Biochemist: This site poses a mixed problem. An exposed strand carries basic side chains with a phenylalanine among them, and nearby lie greasy patches, histidines and a few acids, so a binder must answer charge and grease side by side. The target is an XRE family transcriptional regulator from Pseudomonas, perhaps one domain of it, and the binder is a 64-residue minibinder. Structures and outcomes alike are computed here; nothing is measured at the bench.

Target sequence: MSEYLDINPAALARLLSTRKMSFGDARLHDDEVEGGARMTLAQLTALAAALQMPIAHVIEQIESSADDLVHGVKISGRQTRFDRLKCVAGEPAYFYRHVMKTSADKHLMVLRTTPLFTSADQATLNGGHQAREFVYVLSGAVGVLWRSPSGVRREDVLRMGDSIFIESWVAHAFYAKEAGSQILAVDYR

Starting binder: MWEITFYETRELAERDLDPDTYIIDEDDGNIAWQEAVSDYLKVMEMEYPGKLESGDLVIRKREV

The starting binder is the first incumbent. Its V43 sits in the long helix. Can I order V43I without worrying about losing predicted binding?

Structural biologist: Yes, binding is predicted to hold steady, so the incumbent stays. V43 touches the target's R84 and M109, and I43 touches the same pair. One extra carbon on an already nonpolar side chain probably changes little here.

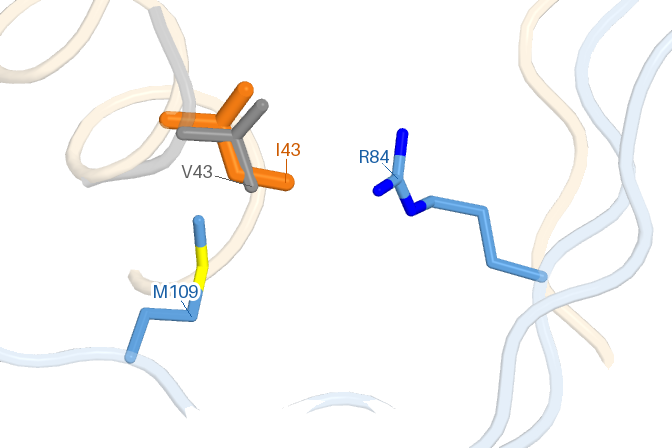
Close-up of V43I, with the old side chain gray, the new one orange, and the target's R84 and M109 blue. The close-ups each come from a single predicted structure, whose polar contacts are dashed; only those that persist from model to model count as bonds in the text.

Biochemist: The next step joins two substitutions in that helix, S38T+E47S. Does this variant bind the target more tightly than the incumbent does?

Structural biologist: No, just as tightly, by prediction, and the incumbent is unchanged. The binder's S38 and T38 both make only marginal contact with the target's E63. E47 hydrogen-bonds to the target's H129 but also sits near D187, a like charge. S47 gives up both features and keeps its contact with H129, so the loss and the relief may offset each other.

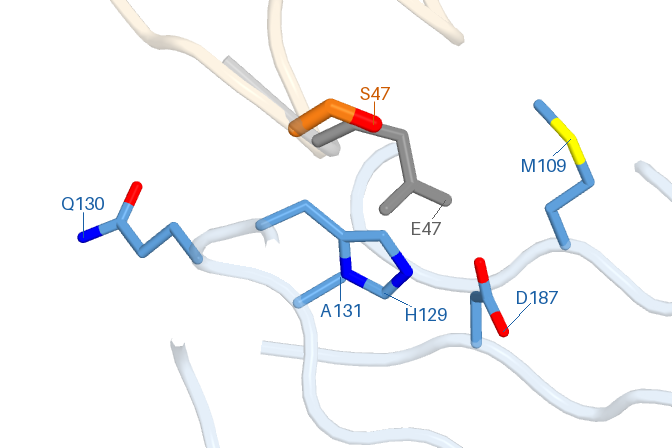
Close-up of E47S, with the target's M109, H129, Q130, A131 and D187.

Biochemist: D39 is also in the helix. Does D39I raise, lower or preserve predicted binding?

Structural biologist: It lowers it, according to the model, and the incumbent stays. D39 hydrogen-bonds to the target's H98 and forms a salt bridge with K101, while also touching F82. I39 still touches all three but can offer neither polar interaction. Losing the negative charge beside a lysine is the likely cost.

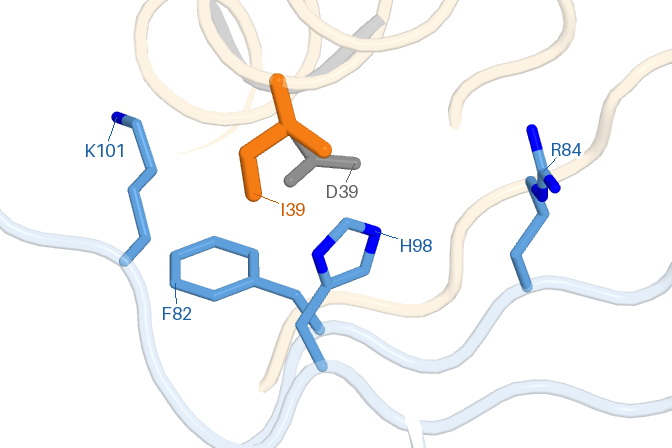
Close-up of D39I, with the target's F82, R84, H98 and K101.

Biochemist: P19 lies at the start of the binder strand that pairs with the target's exposed strand. Does predicted binding get worse or better with P19D?

Structural biologist: Better, most likely, so P19D is carried forward as the new incumbent. The backbone pairing with the target's C87 survives, while the proline's side-chain contact with C87 disappears. D19 gains no direct side-chain contact, so the contacts don't really explain the gain. An added negative charge near a basic strand may help.

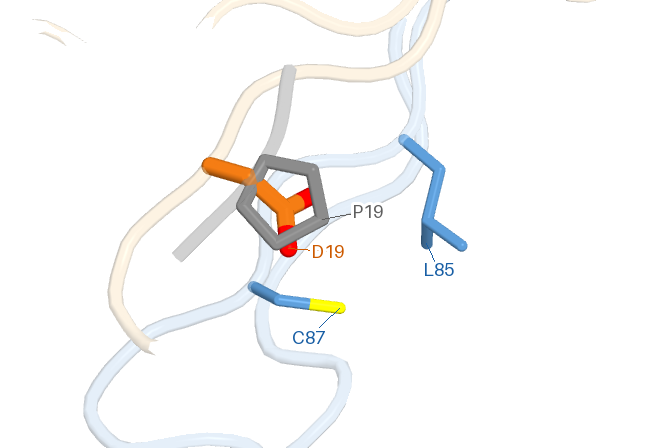
Close-up of P19D, with the target's L85 and C87.

Biochemist: Back to the helix, now with D19 in place. I'd like to know whether S38A+D39L improves the predicted affinity of this binder for the target.

Structural biologist: No, affinity is predicted to drop, and by a large margin; the incumbent stays. S38 hydrogen-bonds to the target's E63, and A38 cannot. L39 touches F82, H98 and K101 but loses D39's hydrogen bond to H98 and salt bridge with K101. The two substitutions can't be separated here, though the loss at 39 echoes D39I.

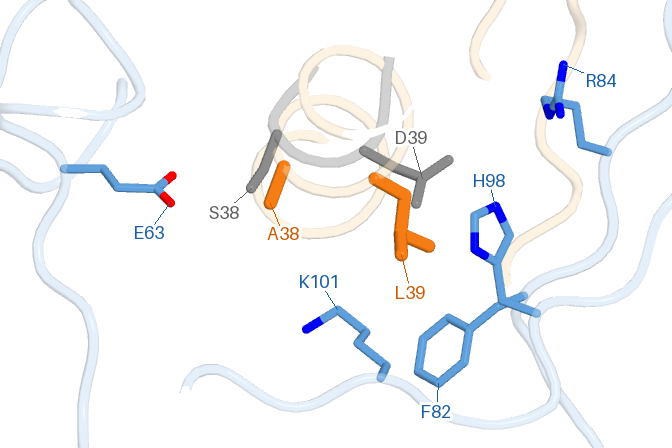
Close-up of S38A+D39L, with the target's E63, F82, R84, H98 and K101.

Biochemist: K42 is one helical turn further along. Can I order K42H without worrying about losing predicted binding?

Structural biologist: Yes, binding is expected to hold steady, and the incumbent remains. K42 rests against the target's K101 and hydrogen-bonds to the backbone of L108. H42 drops both and touches K106 instead. The lysine's contacts are probably worth little overall.

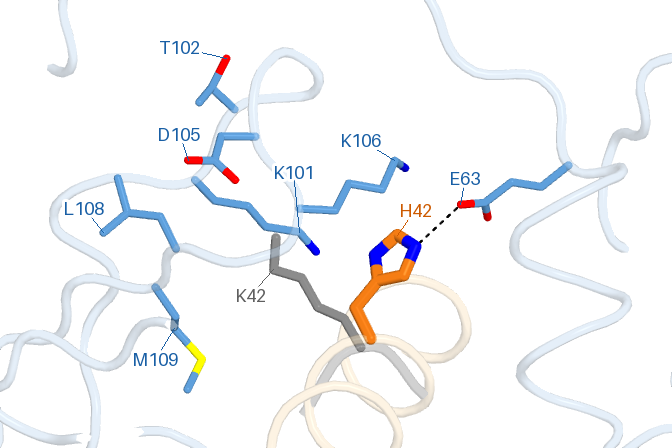
Close-up of K42H, with the target's E63, K101, T102, D105, K106, L108 and M109.

Biochemist: The next step pairs N30D, at the start of the helix, with E45Y, near its end. Does the N30D+E45Y variant bind the target more tightly than the incumbent does?

Structural biologist: No, just as tightly, as modelled, so neither substitution is kept. N30 loses its hydrogen bonds to the target's Y4, and D30 touches M1 instead. Y45 keeps the contacts with A56 and H57, and adds E60, H107 and R189. Gains at one end may cancel losses at the other, but the pair can't show which does what.

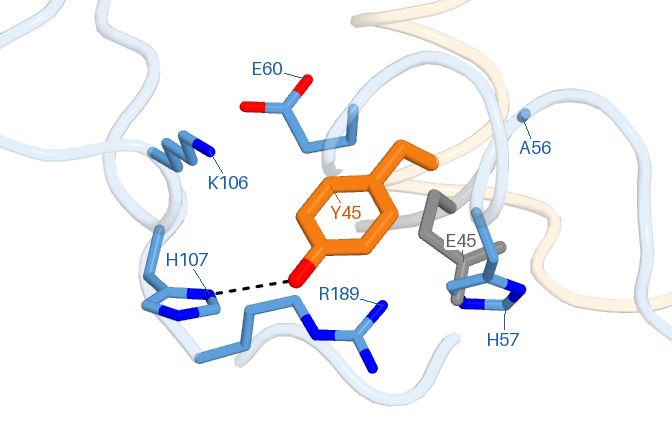
Close-up of E45Y, with the target's A56, H57, E60, K106, H107 and R189.

Biochemist: T21 is in the pairing strand. Does T21E raise, lower or preserve predicted binding?

Structural biologist: It lowers it, by prediction, and the incumbent stays. The backbone pairing with the target's L85 is intact, and E21 even adds side-chain contact with that leucine. More contact is not better contact: a long, charged side chain against a nonpolar one is probably a poor match.

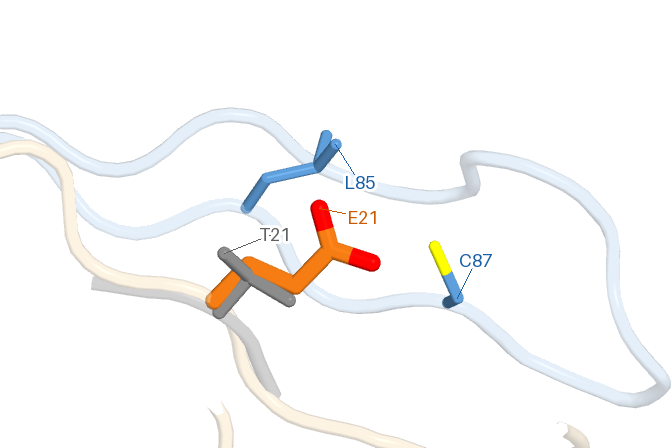
Close-up of T21E, with the target's L85 and C87.

Biochemist: Y22 is the next residue in that strand. Does predicted binding get worse or better with Y22D?

Structural biologist: Worse, most likely, and by a large margin; Y22 stays in the incumbent. Y22 lies against the target's F82 and R84. D22 gains a salt bridge with R84 but loses F82, and the binder's D25 and E26 also lose their links to R81. One new charge pair apparently doesn't repay the lost aromatic contact.

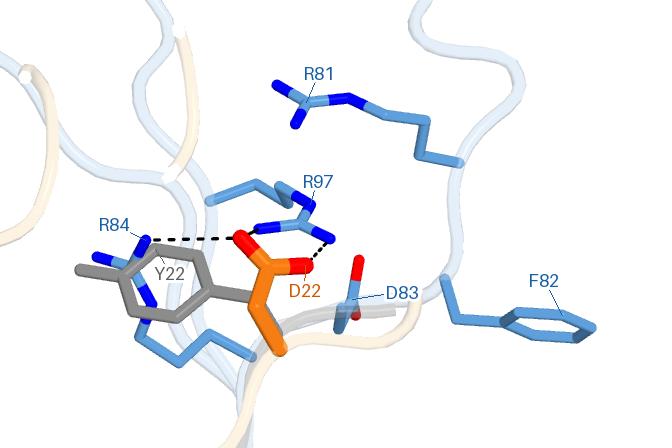
Close-up of Y22D, with the target's R81, F82, D83, R84 and R97.

Biochemist: Two helix positions change together in the next step, Q34N+E47L. Does it improve the predicted affinity of this binder for the target?

Structural biologist: Yes, affinity is predicted to improve, and both substitutions join the incumbent. N34 keeps Q34's contact with the target's L5 but loses the hydrogen bond to the backbone of D6. L47 touches M109 as well as H129 and D187, and no longer brings a negative charge near D187. Swapping that charge for a nonpolar side chain is a plausible source of the gain, but nothing here isolates it from Q34N.

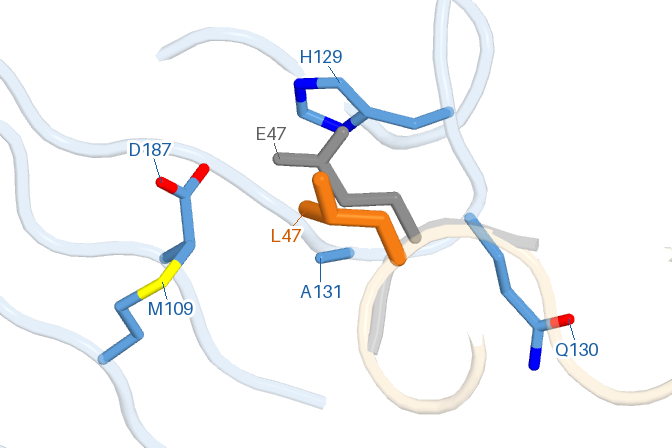
Close-up of E47L, with the target's M109, H129, Q130, A131 and D187.

Biochemist: D20 is in the pairing strand, beside D19. Can I order D20S without worrying about losing predicted binding?

Structural biologist: No, binding likely drops, so the incumbent stays. D20 forms salt bridges with the target's R84 and K86; S20 only touches R84. D19 picks up a salt bridge with K86, but that doesn't seem to make up for the charge lost at 20.

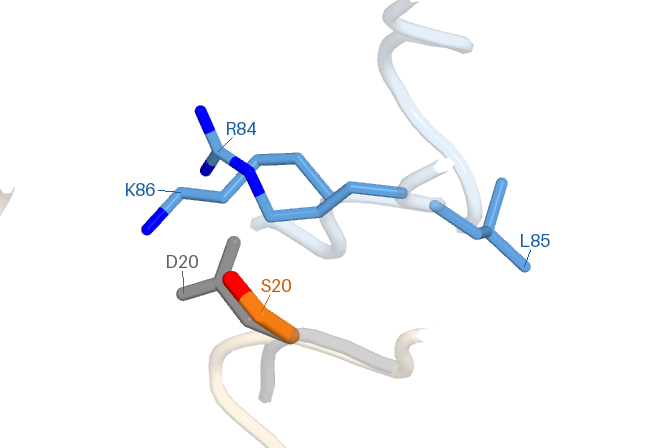
Close-up of D20S, with the target's R84, L85 and K86.

Biochemist: I23 is in the same strand. Does the I23F variant bind the target more tightly than the incumbent does?

Structural biologist: No, just as tightly, by prediction, and the incumbent is unchanged. Both residues keep the backbone pairing with the target's D83. F23 adds contacts with D83, L85 and F95, yet no gain follows, and the contacts don't say why.

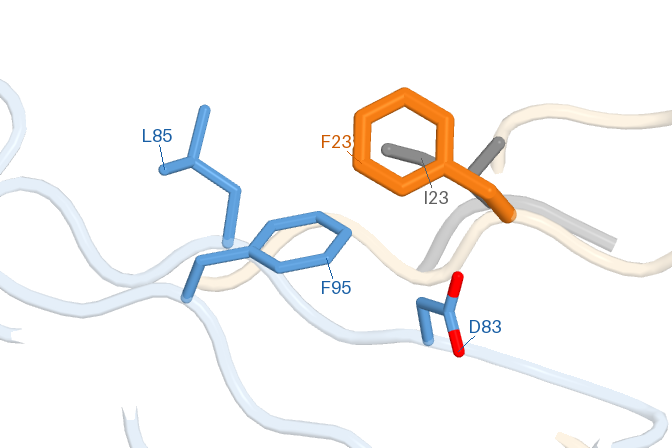
Close-up of I23F, with the target's D83, L85 and F95.

Biochemist: The next step returns to position 34 and includes its neighbor: N34D+E35D. Does it raise, lower or preserve predicted binding?

Structural biologist: It lowers it, by a large margin in the model, and the incumbent stays. D34 loses the contact with the target's L5 and sits near D6, a like charge. D35 keeps E35's salt bridge with R81 and adds contact with F82. Repulsion at 34 is the likelier culprit, though the two substitutions are not tested apart.

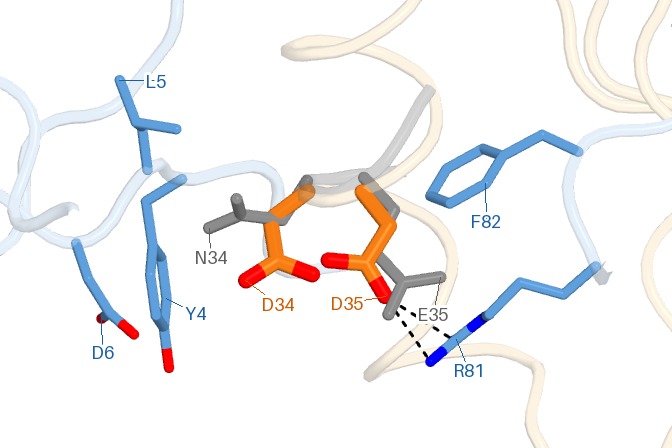
Close-up of N34D+E35D, with the target's Y4, L5, D6, R81 and F82.

Biochemist: N30 comes up again, this time alone. Does predicted binding get worse or better with N30Q?

Structural biologist: Most likely neither, so the incumbent keeps N30. In the current model N30 makes only slight contact with the target's E3. The longer Q30 reaches Y4, touching it and hydrogen-bonding to its backbone. This polar contact at the edge probably adds little.

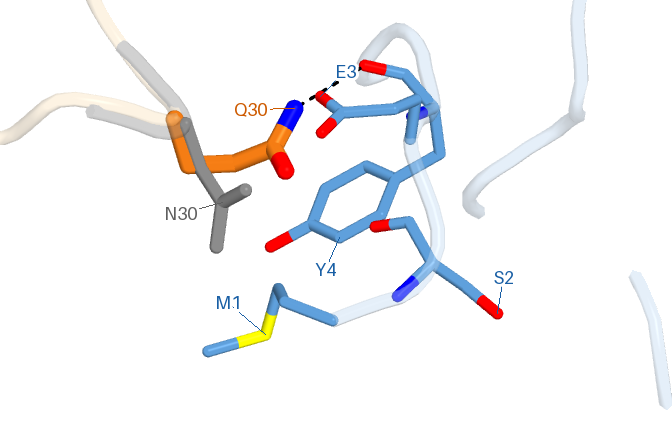
Close-up of N30Q, with the target's M1, S2, E3 and Y4.

Biochemist: Y48 is in the loop just after the helix. Does Y48W improve the predicted affinity of this binder for the target?

Structural biologist: No, affinity is predicted to be steady, and the incumbent stays. Y48 and W48 both lie against the target's H129 and W169, and W48 adds a hydrogen bond to the backbone of G128. One large aromatic seems to serve about as well as the other.

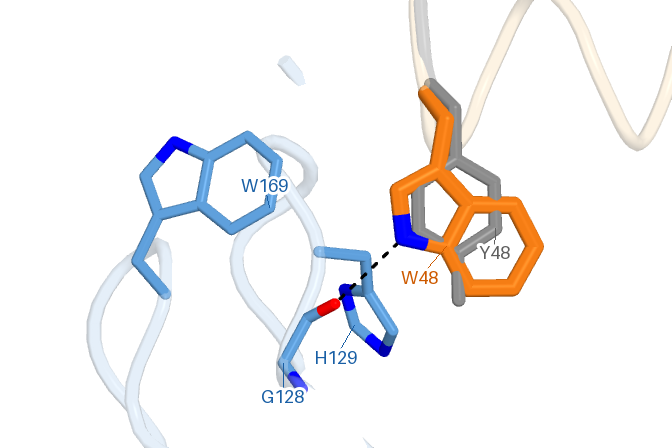
Close-up of Y48W, with the target's G128, H129 and W169.

Biochemist: This step joins a strand position to a loop position, T21Y+P49W. Can I order it without worrying about losing predicted binding?

Structural biologist: No, binding likely drops, and by a large margin; the incumbent stays. Y21 keeps the backbone pairing with the target's L85 and touches its side chain. W49 keeps Q130, gains H57 and loses R189. Elsewhere, the binder's K42 loses its salt bridge with E63. Bulk may be unwelcome at one or both positions, but the pair hides which matters more.

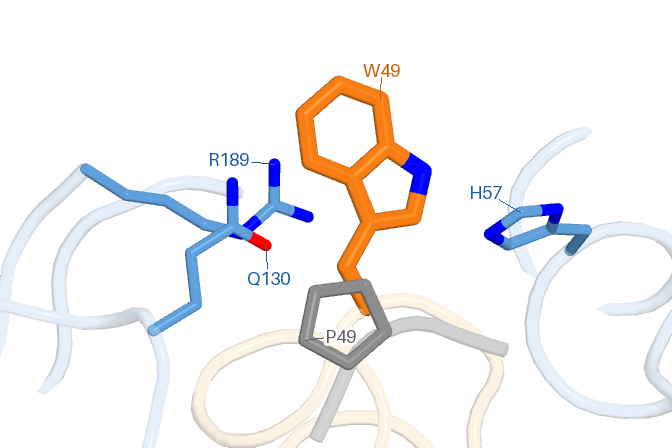
Close-up of P49W, with the target's H57, Q130 and R189.

Biochemist: Which design stands as the overall best, then?

Structural biologist: The one carrying P19D, Q34N and E47L, predicted to bind far more strongly than the starting binder.

Final binder: MWEITFYETRELAERDLDDDTYIIDEDDGNIAWNEAVSDYLKVMEMLYPGKLESGDLVIRKREV

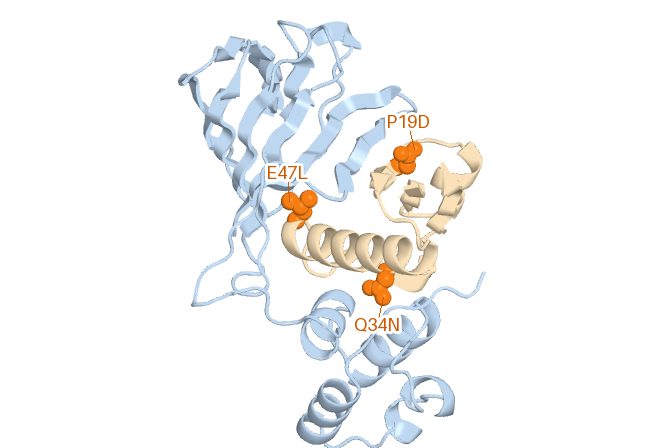
The whole final complex, target pale blue and binder pale orange, with the side chains that differ from the start as orange spheres.

Biochemist: What does this target want from a binder?

Structural biologist: The predictions favor a binder strand, residues 19 to 24, paired with the target's exposed strand. Within it, they favor an acid at 20 for the target's R84 and K86, and an aromatic at 22 for F82. Threonine at 21 does better than glutamate, and tyrosine there also fails, though only alongside P49W. Aspartate beats proline at 19, for reasons the contacts leave open.

On the helix, D39 deserves protection: it answers H98 and K101, and both greasy replacements come with losses, one of them alongside S38A. Position 34 appears to want a neutral polar residue, since an acid there faces D6, though that test also changes E35. Leucine at 47 suits the patch around M109, but its gain arrives with Q34N, and serine for the original glutamate changes nothing.

Other positions look forgiving: valine or isoleucine at 43, lysine or histidine at 42, isoleucine or phenylalanine at 23, tyrosine or tryptophan at 48, and asparagine or glutamine at 30. W33 and M46 make broad contacts with the target but are never varied, so their importance is untested.

What to avoid, on these predictions, is giving up an acid that pairs with the target's basic residues, placing one near its acids, or trading the aromatic at 22 for charge. Nor should added contact be mistaken for added affinity.